A lone phenylalanine lay in the N-terminal loop of the target, a bacterial cytoplasmic protein, close to helices rich in leucines and acidic residues. The binder was an antibody Fv.

Target sequence: MEALFDPRDLLELAAARMPFGKYRGWLLIDLPEPYVVWFARQGFPEGKLGRMLQALYEIKANGLEALFDPLREPFRPHEKRR

Starting design: VH: EVQLVQSGPEVKKPGASIKVSCRASGYTSSSYIITWVRQAPGQGLEWMGWIFMGLPVSNSAQKFQGRVTMTTDTSTSTAYMEVRSLRSDDTAVYYCARHPIFFRSRKSKLYWGQGTLVTVSS VL: DIVMTQSPLSLPVTLGQPASISCRSSRGLRSPGGPIKLNWFQQRPGQSPRRLIHNADVRASGVPDRFSGSGSRTDFTLKISRVEAEDVGVYYCMQTAQEPYTFGQGTKVEIK

Folding the sequences together gives this model.
């Protein structure tokens, strides 16, 4: 079966936070690129977190970060700067 | 299996508009990214932009801004790209491609439409 | 705009022999430690393009292992370890580091 993409998954990705490690509490979409690439090399965690990190890696690797721009403003006016 | 079927070839005069369609079939998702690329006869590939089906998010190359509009119809799983004020140097095969980025599957194949030849001649 | 320059533009090859295509970018295609935003595409005669390699050295799904990519920062190489008849076509590198995304001029591979 081909992978199914749910628009809700993209919204969840844009709001999700890292639950552990050096960047615990950071939005996934704000994680430094080297950290995301490290997961791609070592293996993504199992479950939803791993799928979200893999999607994030693919977005970054393909230069599609602009997908997140309209999803950030309503939730994060003062949280982080890019 | 995912298939992208594009509208048929067209001949246009300078100054006219063309709207190329790209319909996706073979899956149940209504959300994906469509990239548009063109290729003038005997020339290389040129990126035009991308659009997300399911959210109002897109981006296009600066050289096309003002002349190109990308839209989608999620009820028919169809992406559209319109080029206005056509010039002879817009003669090209126009391709749509579906990005694999938003799959939960380990399969990550980029799918392409068959191409749409648009000929602009006076 | 990032300019992508391929070499050679025409590459006659002998069946069963290796082939190598170079691609150079006018700017670096990655931040330190980040993804390398370089792709390779194949376009067989009369067909739509097909992605062979992403992230400079990762084969896309379904691509034979005779295709490999390598390189860093601004200099990249696509190799075919043993050319087969179906490998005839035009090969493009493409960067996704900065919009507008840009392709190289193409390298036409044909059998001698």
């Amino acid at each position: 079966m081909e992978a199914l993409f749910d628009p809700r998954d993209l919204l969840e990705l844009a709001a999700a936070r890292m639950p552990f490690g050096k960047y615990r509490g950071w939005l996934l979409i704000d994680l430094p690129e080297p950290y995301v690439v490290w997961f791609a090399r070592q293996g993504f965690p199992e479950g939803k977190l791993g799928r979200m990190l893999q999607a994030l890696y693919e977005i970054k690797a393909n230069g599609l970060e602009a997908l997140f721009d309209p999803l950030r403003e309503p939730f994060r006016p003062h949280e982080k700067r890019r | 299996e995912v298939q992208l079927v594009q509208s048929g070839p067209e001949v246009k005069k300078p100054g006219a508009s063309i709207k190329v369609s790209c319909r996706a079939s073979g899956y149940t998702s209504s959300s994906y990214i469509i990239t548009w690329v063109r290729q003038a006869p005997g020339q290389g590939l040129e990126w035009m932009g991308w659009i997300f089906m399911g959210l109002p998010v897109s981006n296009s190359a600066q050289k096309f801004q003002g002349r190109v509009t990308m839209t989608t119809d999620t009820s028919t799983s169809t992406a559209y790209m319109e080029v206005r004020s056509l010039r002879s140097d817009d003669t090209a095969v126009y391709y749509c491609a579906r990005h694999p980025i938003f799959f939960r599957s380990r399969k990550s194949k980029l799918y392409w439409g068959q191409g749409t030849l648009v000929t602009v001649s006076s | 705009d990032i300019v992508m320059t391929q070499s050679p533009l025409s590459l006659p090859v002998t069946l069963g022999q290796p082939a190598s295509i170079s691609c150079r970018s006018s700017r670096g295609l990655r931040s330190p430690g980040g993804p390398i935003k370089l792709n390779w595409f194949q376009q067989r005669p009369g067909q739509s393009p097909r992605r062979l390699i992403h992230n400079a050295d990762v084969r896309a799904s379904g691509v034979p292992d005779r295709f490999s990519g390598s390189g860093s920062r601004t200099d990249f190489t696509l190799k075919i370890s043993r050319v087969e008849a179906e490998d005839v076509g035009v090969y493009y590198c493409m960067q996704t580091a900065q919009e507008p995304y840009t392709f190289g001029q193409g390298t036409k591979v044909e059998i001698k």

All structures and all changes in binding were computed, and none was checked by experiment. Numbering ran sequentially along each chain, without an antibody scheme. Binder residues are marked VH or VL, and unmarked residues belong to the target. Each round was built on and compared with the best design so far, initially the starting design, which could not be placed reliably on the target.

In round 1, VH I33H in CDR-H1 gave a predicted loss. It exchanged a branched hydrocarbon for a polar ring, but neither version had a trustworthy pose from which to read a cause.

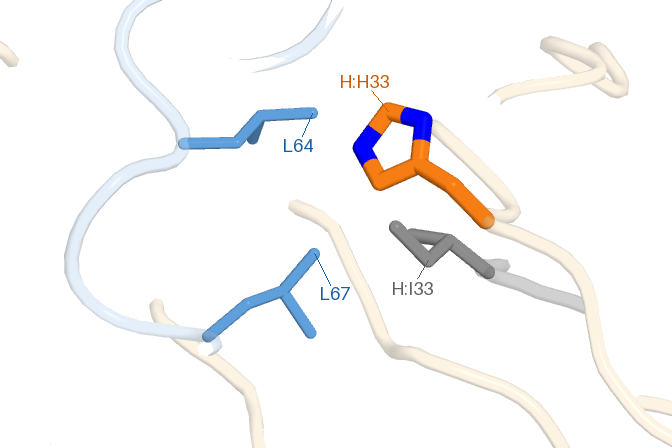
VH I33H near target Leu64 and Leu67, with the old side chain gray, the new one orange and target residues blue. Here and below, any dashes link polar atoms that lie close in one sampled model; a bond that most other predictions lack is treated as absent in the text.

Round 2 combined VH R104G (CDR-H3), VL P35Y (CDR-L1) and VL Y101I (CDR-L3), with essentially no predicted change. The pose stayed uncertain, and the mutations were not kept.

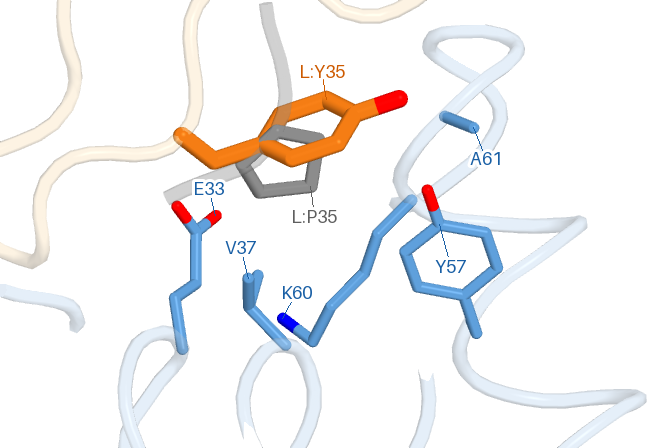
VL P35Y with target Glu33, Val37, Tyr57, Lys60 and Ala61.

VH R104F and VH Y111N in CDR-H3, together with VL G33L in CDR-L1, were predicted to be harmful in round 3. No dependable contacts were available to separate their effects.

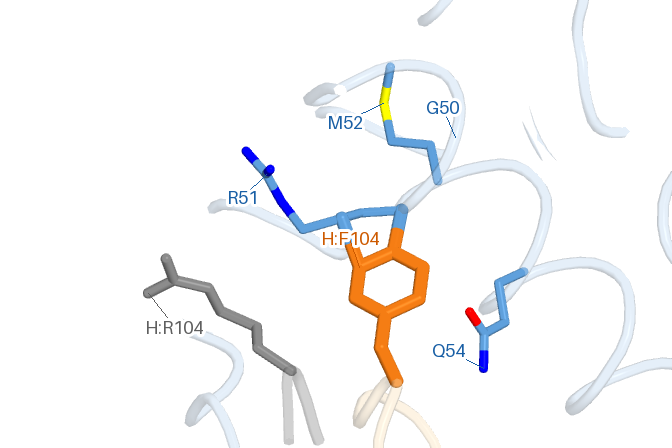
VH R104F with target Gly50, Arg51, Met52 and Gln54, the old binder overlaid on the new pose.

Round 4 tested VH I101F in CDR-H3, which was predicted to be harmless but no help. The larger, aromatic side chain left the placement unresolved and was not retained.

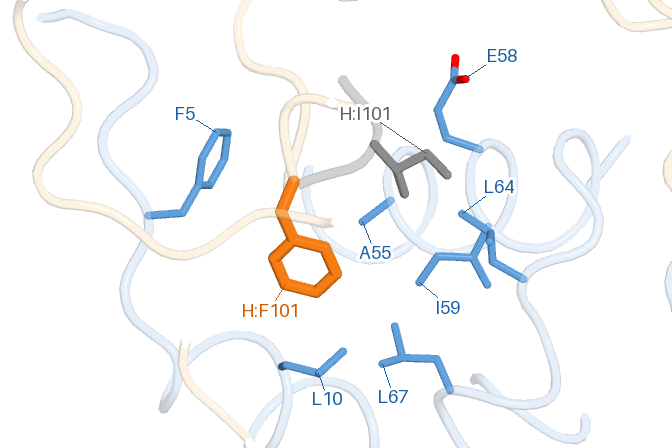
VH I101F among target Phe5, Leu10, Ala55, Glu58, Ile59, Leu64 and Leu67.

VL G34H in CDR-L1 brought a predicted loss in round 5. Replacing glycine restricts the shapes a loop can adopt, although without a reliable pose that explanation remained a guess.

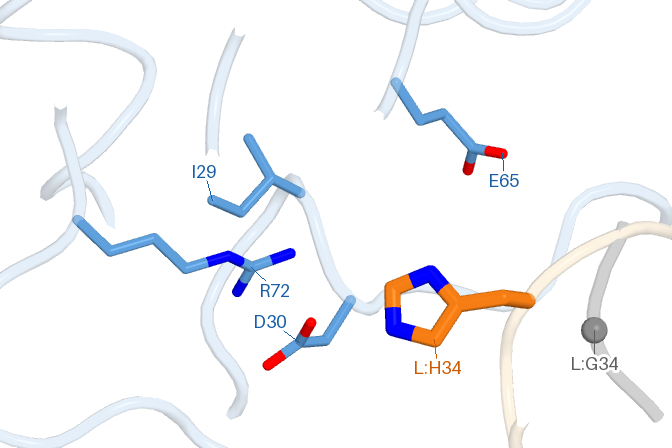
VL G34H with target Ile29, Asp30, Glu65 and Arg72, the old binder overlaid on the new pose.

In round 6, VH S31L (CDR-H1), VH F102Y (CDR-H3) and VL K37Y (CDR-L1) were together predicted to be harmful. The complex was again too uncertain to interpret, and the starting design remained the best so far.

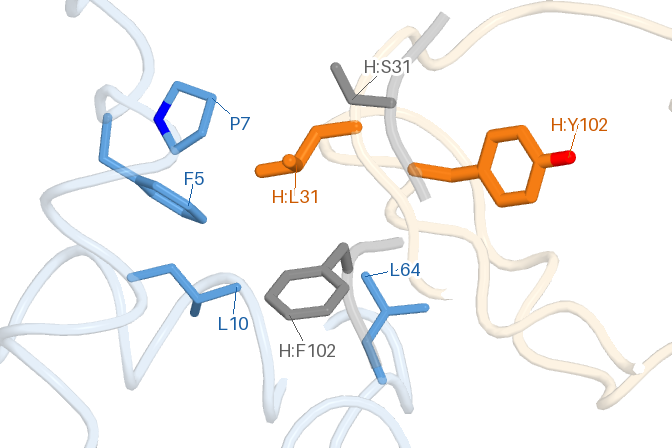
VH F102Y and VH S31L with target Phe5, Pro7, Leu10 and Leu64, the old binder overlaid on the new pose.

Round 7 introduced VL P35I in CDR-L1, a predicted gain that was carried forward. A credible pose now emerged, in which VL Ile35 lay against Glu33, Val37, Lys60 and Ala61 and its backbone hydrogen-bonded to Glu33. Isoleucine plausibly suited the nonpolar surface offered by valine, alanine and the stems of the charged residues. It also has the backbone NH that proline lacks, but so did the tyrosine tried among the mutations of round 2, so side-chain shape may have mattered too.

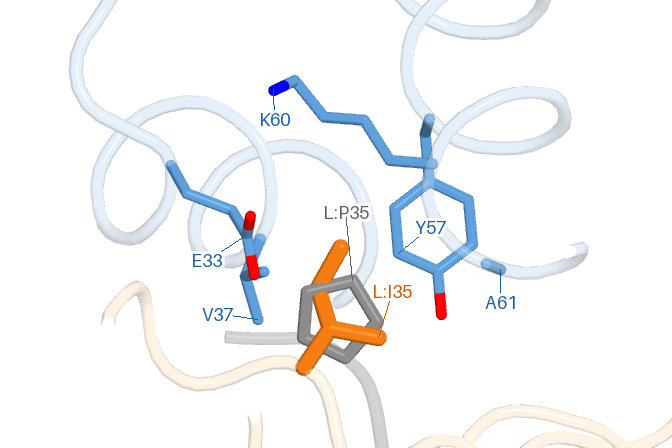
VL P35I with target Glu33, Val37, Tyr57, Lys60 and Ala61.

VL T96V in CDR-L3 was predicted to be helpful in round 8 and was kept. VL Thr96 had hydrogen-bonded to the backbone of Ala61 and rested against Asn62, whereas the similarly shaped valine preserved only the packing. The contacts did not explain the gain, though they suggested that this hydrogen bond was dispensable.

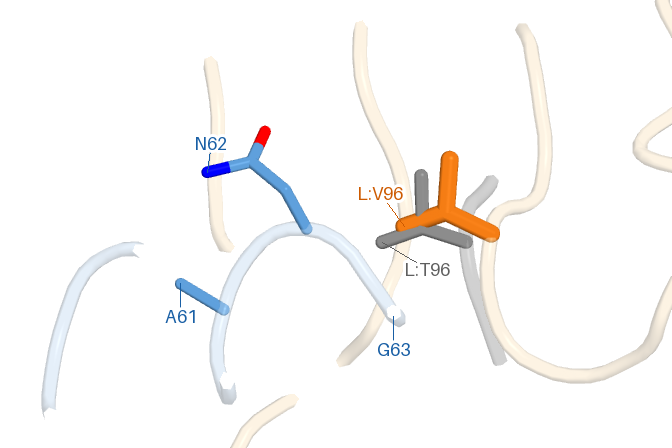
VL T96V beside target Ala61, Asn62 and Gly63.

Round 9 joined VH S30M (CDR-H1), VH R104Y (CDR-H3) and VL S31Y (CDR-L1), and predicted binding stayed about level. VH Arg104 had only grazed Arg51, while the tyrosine packed against Ala3 and hydrogen-bonded to Asp9. VH position 30 made no lasting contact in either form. VL Tyr31 gave up the serine's hydrogen bond to Glu33, and the VL Gly33 backbone lost its own, but VL Lys37 formed a salt bridge with that glutamate. These exchanges may have canceled out, and none was adopted.

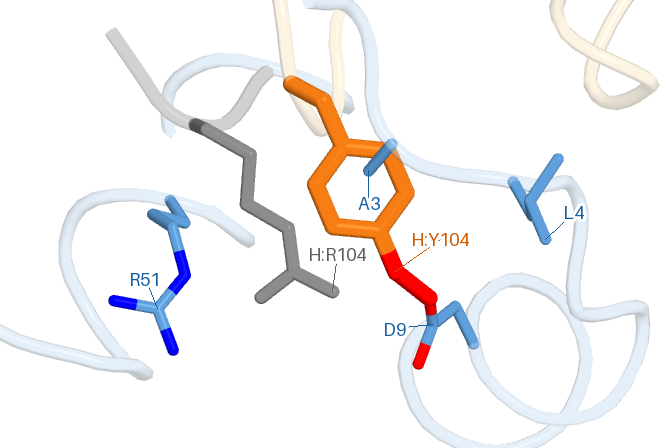
VH R104Y with target Ala3, Leu4, Asp9 and Arg51.

In round 10, VH S31G (CDR-H1) and VH V57I (CDR-H2) produced a predicted gain, and both were retained. VH Val57 had packed against Leu67 and Pro70, and the longer isoleucine reached Leu71 as well. VH position 31 merely shifted a faint contact from Phe5 to Asp6. Fuller coverage of the hydrophobic helix surface was the likelier cause, although neither mutation was tested alone.

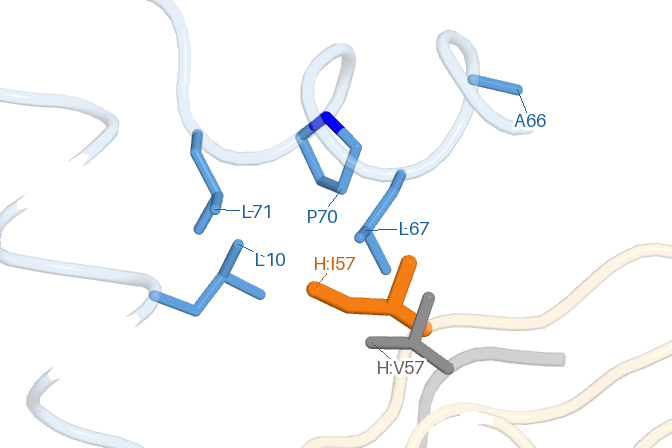
VH V57I with target Leu10, Ala66, Leu67, Pro70 and Leu71.

The pairing of VH M53Y (CDR-H2) with VL G34R (CDR-L1) in round 11 led to a predicted loss. VH Met53 had packed against Phe5, which the more rigid tyrosine scarcely reached. VL Arg34, like the glycine before it, only brushed Glu33 despite their opposite charges, and the backbone hydrogen bond from VL Gly33 to Glu33 disappeared. Either change could have been responsible.

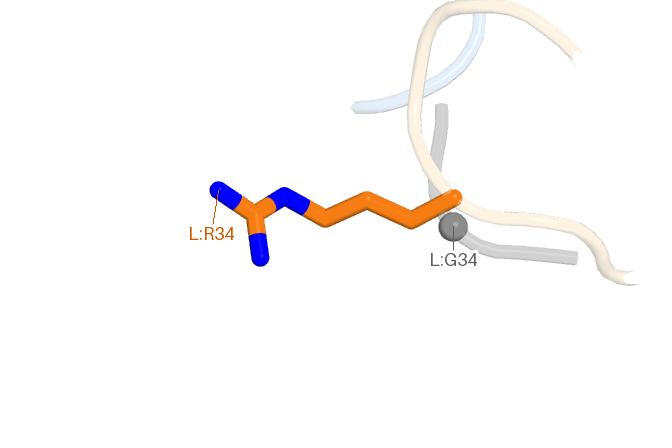
VL G34R, with no target residue near enough to be drawn.

Round 12 brought together VH F52L (CDR-H2), VL G34K and VL I35Y (both CDR-L1), for a large predicted loss. VH Phe52 had spanned Pro7, Leu10 and Leu67, but the smaller leucine held only Leu10. VL Lys34 traded the glycine's slight contact with Glu33 for packing on Pro34, and VL Tyr35 met the same residues as isoleucine, by then including Tyr57. The reduced hydrophobic coverage at VH position 52 was a plausible cause, though the VL mutations could not be cleared.

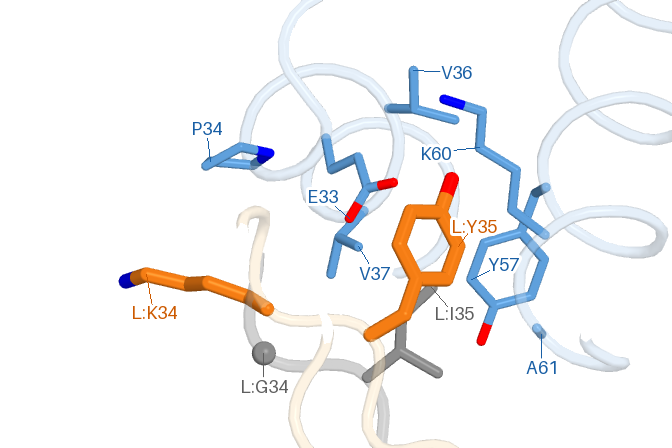
VL I35Y and VL G34K with target Glu33, Pro34, Val36, Val37, Tyr57, Lys60 and Ala61.

VH S29D (CDR-H1), VH L55Y (CDR-H2) and VL Y101H (CDR-L3) were jointly predicted to be helpful in round 13, and all were carried forward. VH Leu55 had covered Pro7 and Leu11, and the broader tyrosine ring added Leu10 and Leu71. VH Asp29 only skimmed Ala3 and Leu4, where serine had packed on Leu4 and Phe5, but neighboring VH Ser30 gained a backbone-to-backbone hydrogen bond with Asp6. VL His101 preserved the tyrosine's packing and hydrogen bond at the Gly63 backbone. The wider packing and new backbone bond may both have contributed, but no single mutation could be credited.

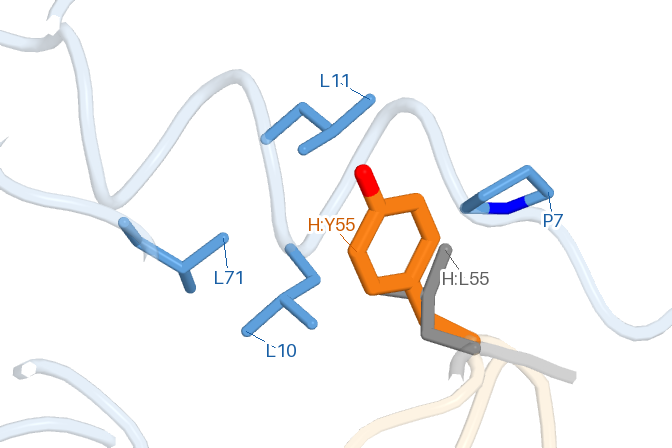
VH L55Y with target Pro7, Leu10, Leu11 and Leu71.

In round 14, VH G54L in CDR-H2 alone caused a large predicted loss. The glycine had lightly touched Phe5 and Pro7. Leucine packed against Pro7, but VH Tyr55 lost its contact there, and VH Ser30 lost its hydrogen bonds to the Asp6 backbone and to Asp9. The added bulk probably displaced the target's N-terminal segment or distorted the CDR loop.

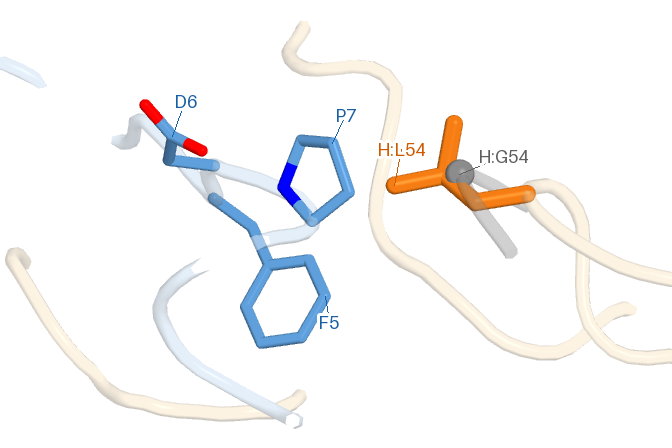
VH G54L beside target Phe5, Asp6 and Pro7.

Round 15 combined VH S108Q (CDR-H3) with VL G34H (CDR-L1) and was predicted to be harmful. VH Gln108 reached Glu58, where serine had made no stable contact. VL His34 hydrogen-bonded to Glu33 and packed against it and Pro34, replacing the glycine's marginal contacts with Glu33 and Arg41, and the VL Ile35 backbone also bonded to Glu33. Elsewhere, however, VH Phe52 lost Leu67, VH Tyr55 lost Leu10, and VH Ser30 lost its backbone bond with Asp6. The local additions apparently came at the expense of the overall fit.

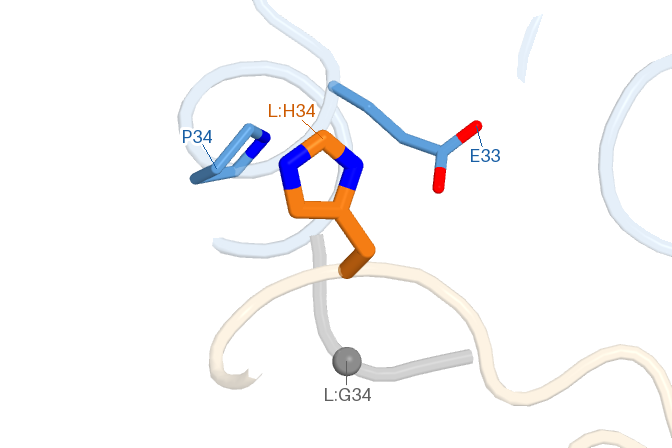
VL G34H with target Glu33 and Pro34.

VH F103V and VH S108Q, both in CDR-H3, made little predicted difference in round 16 and were not adopted. VH Phe103 had packed against Asp9, Leu10 and Ala55, whereas valine just reached Gln54, and VH Gln108 only grazed Glu58. VH Ser30 lost its hydrogen bonds to Asp6 and Asp9, and framework VH Thr74 lost Phe5. The contacts did not explain why these losses were tolerated.

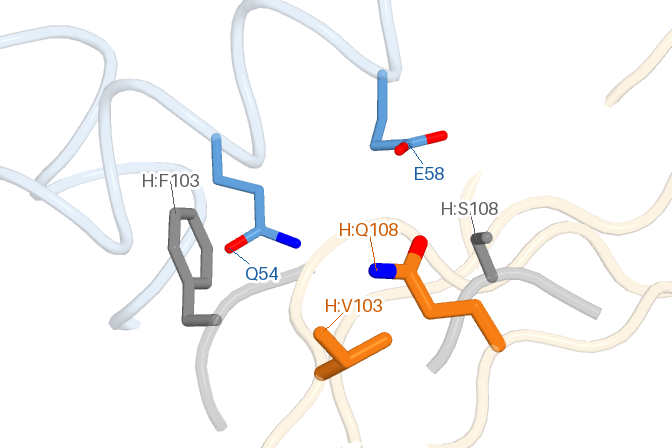
VH F103V and VH S108Q with target Gln54 and Glu58, the old binder overlaid on the new pose.

The best design overall was that of round 13, carrying VH S29D, S31G, L55Y and V57I and VL P35I, T96V and Y101H. It showed a large predicted gain over the start, with a moderately confident modeled interface.

Final design: VH: EVQLVQSGPEVKKPGASIKVSCRASGYTDSGYIITWVRQAPGQGLEWMGWIFMGYPISNSAQKFQGRVTMTTDTSTSTAYMEVRSLRSDDTAVYYCARHPIFFRSRKSKLYWGQGTLVTVSS VL: DIVMTQSPLSLPVTLGQPASISCRSSRGLRSPGGIIKLNWFQQRPGQSPRRLIHNADVRASGVPDRFSGSGSRTDFTLKISRVEAEDVGVYYCMQVAQEPHTFGQGTKVEIK

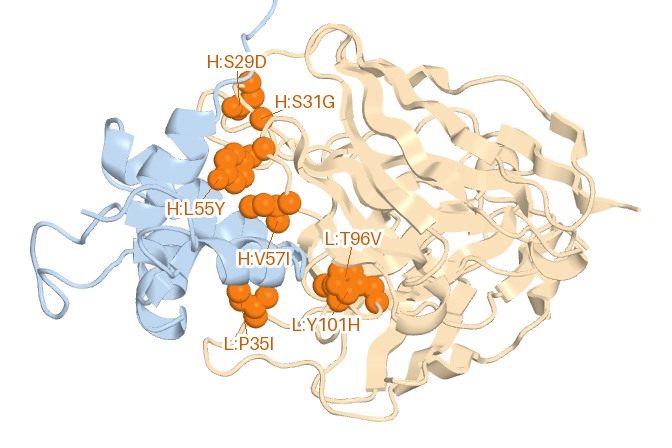
The whole final complex, with the target pale blue, the binder pale orange and side chains that differ from the start as orange spheres.

Taken together, the predictions favored broad nonpolar coverage of the target's leucine-rich surface. Aromatic VH Phe52 and VH Tyr55, with aliphatic VH Ile57, covered Pro7, Leu10, Leu11, Leu67, Pro70 and Leu71, while VH Ile33 and VH Trp50 met Leu64 and VH Met53 lay against Phe5. On the VL side, they favored branched hydrophobic residues at position 35, against Val37, Tyr57 and Ala61, and at position 96, against Asn62. These VL choices had the clearest support because each was tested alone.

Polar partners completed the modeled site: VH Ser30 and VH Arg104 at Asp6 and Asp9, VL Ser31 at Glu33, VL Lys37 at Glu65, and VL His101 at the Gly63 backbone. VH positions 103 and 104 nevertheless appeared tolerant in some combinations. The predictions argued against bulk in place of VH Gly54 or VL Gly34, against histidine at VH position 33 and, less directly, against shrinking VH Phe52. New contacts brought no predicted benefit when they came with a weaker VH hold on the leucine patch and the Asp6 backbone.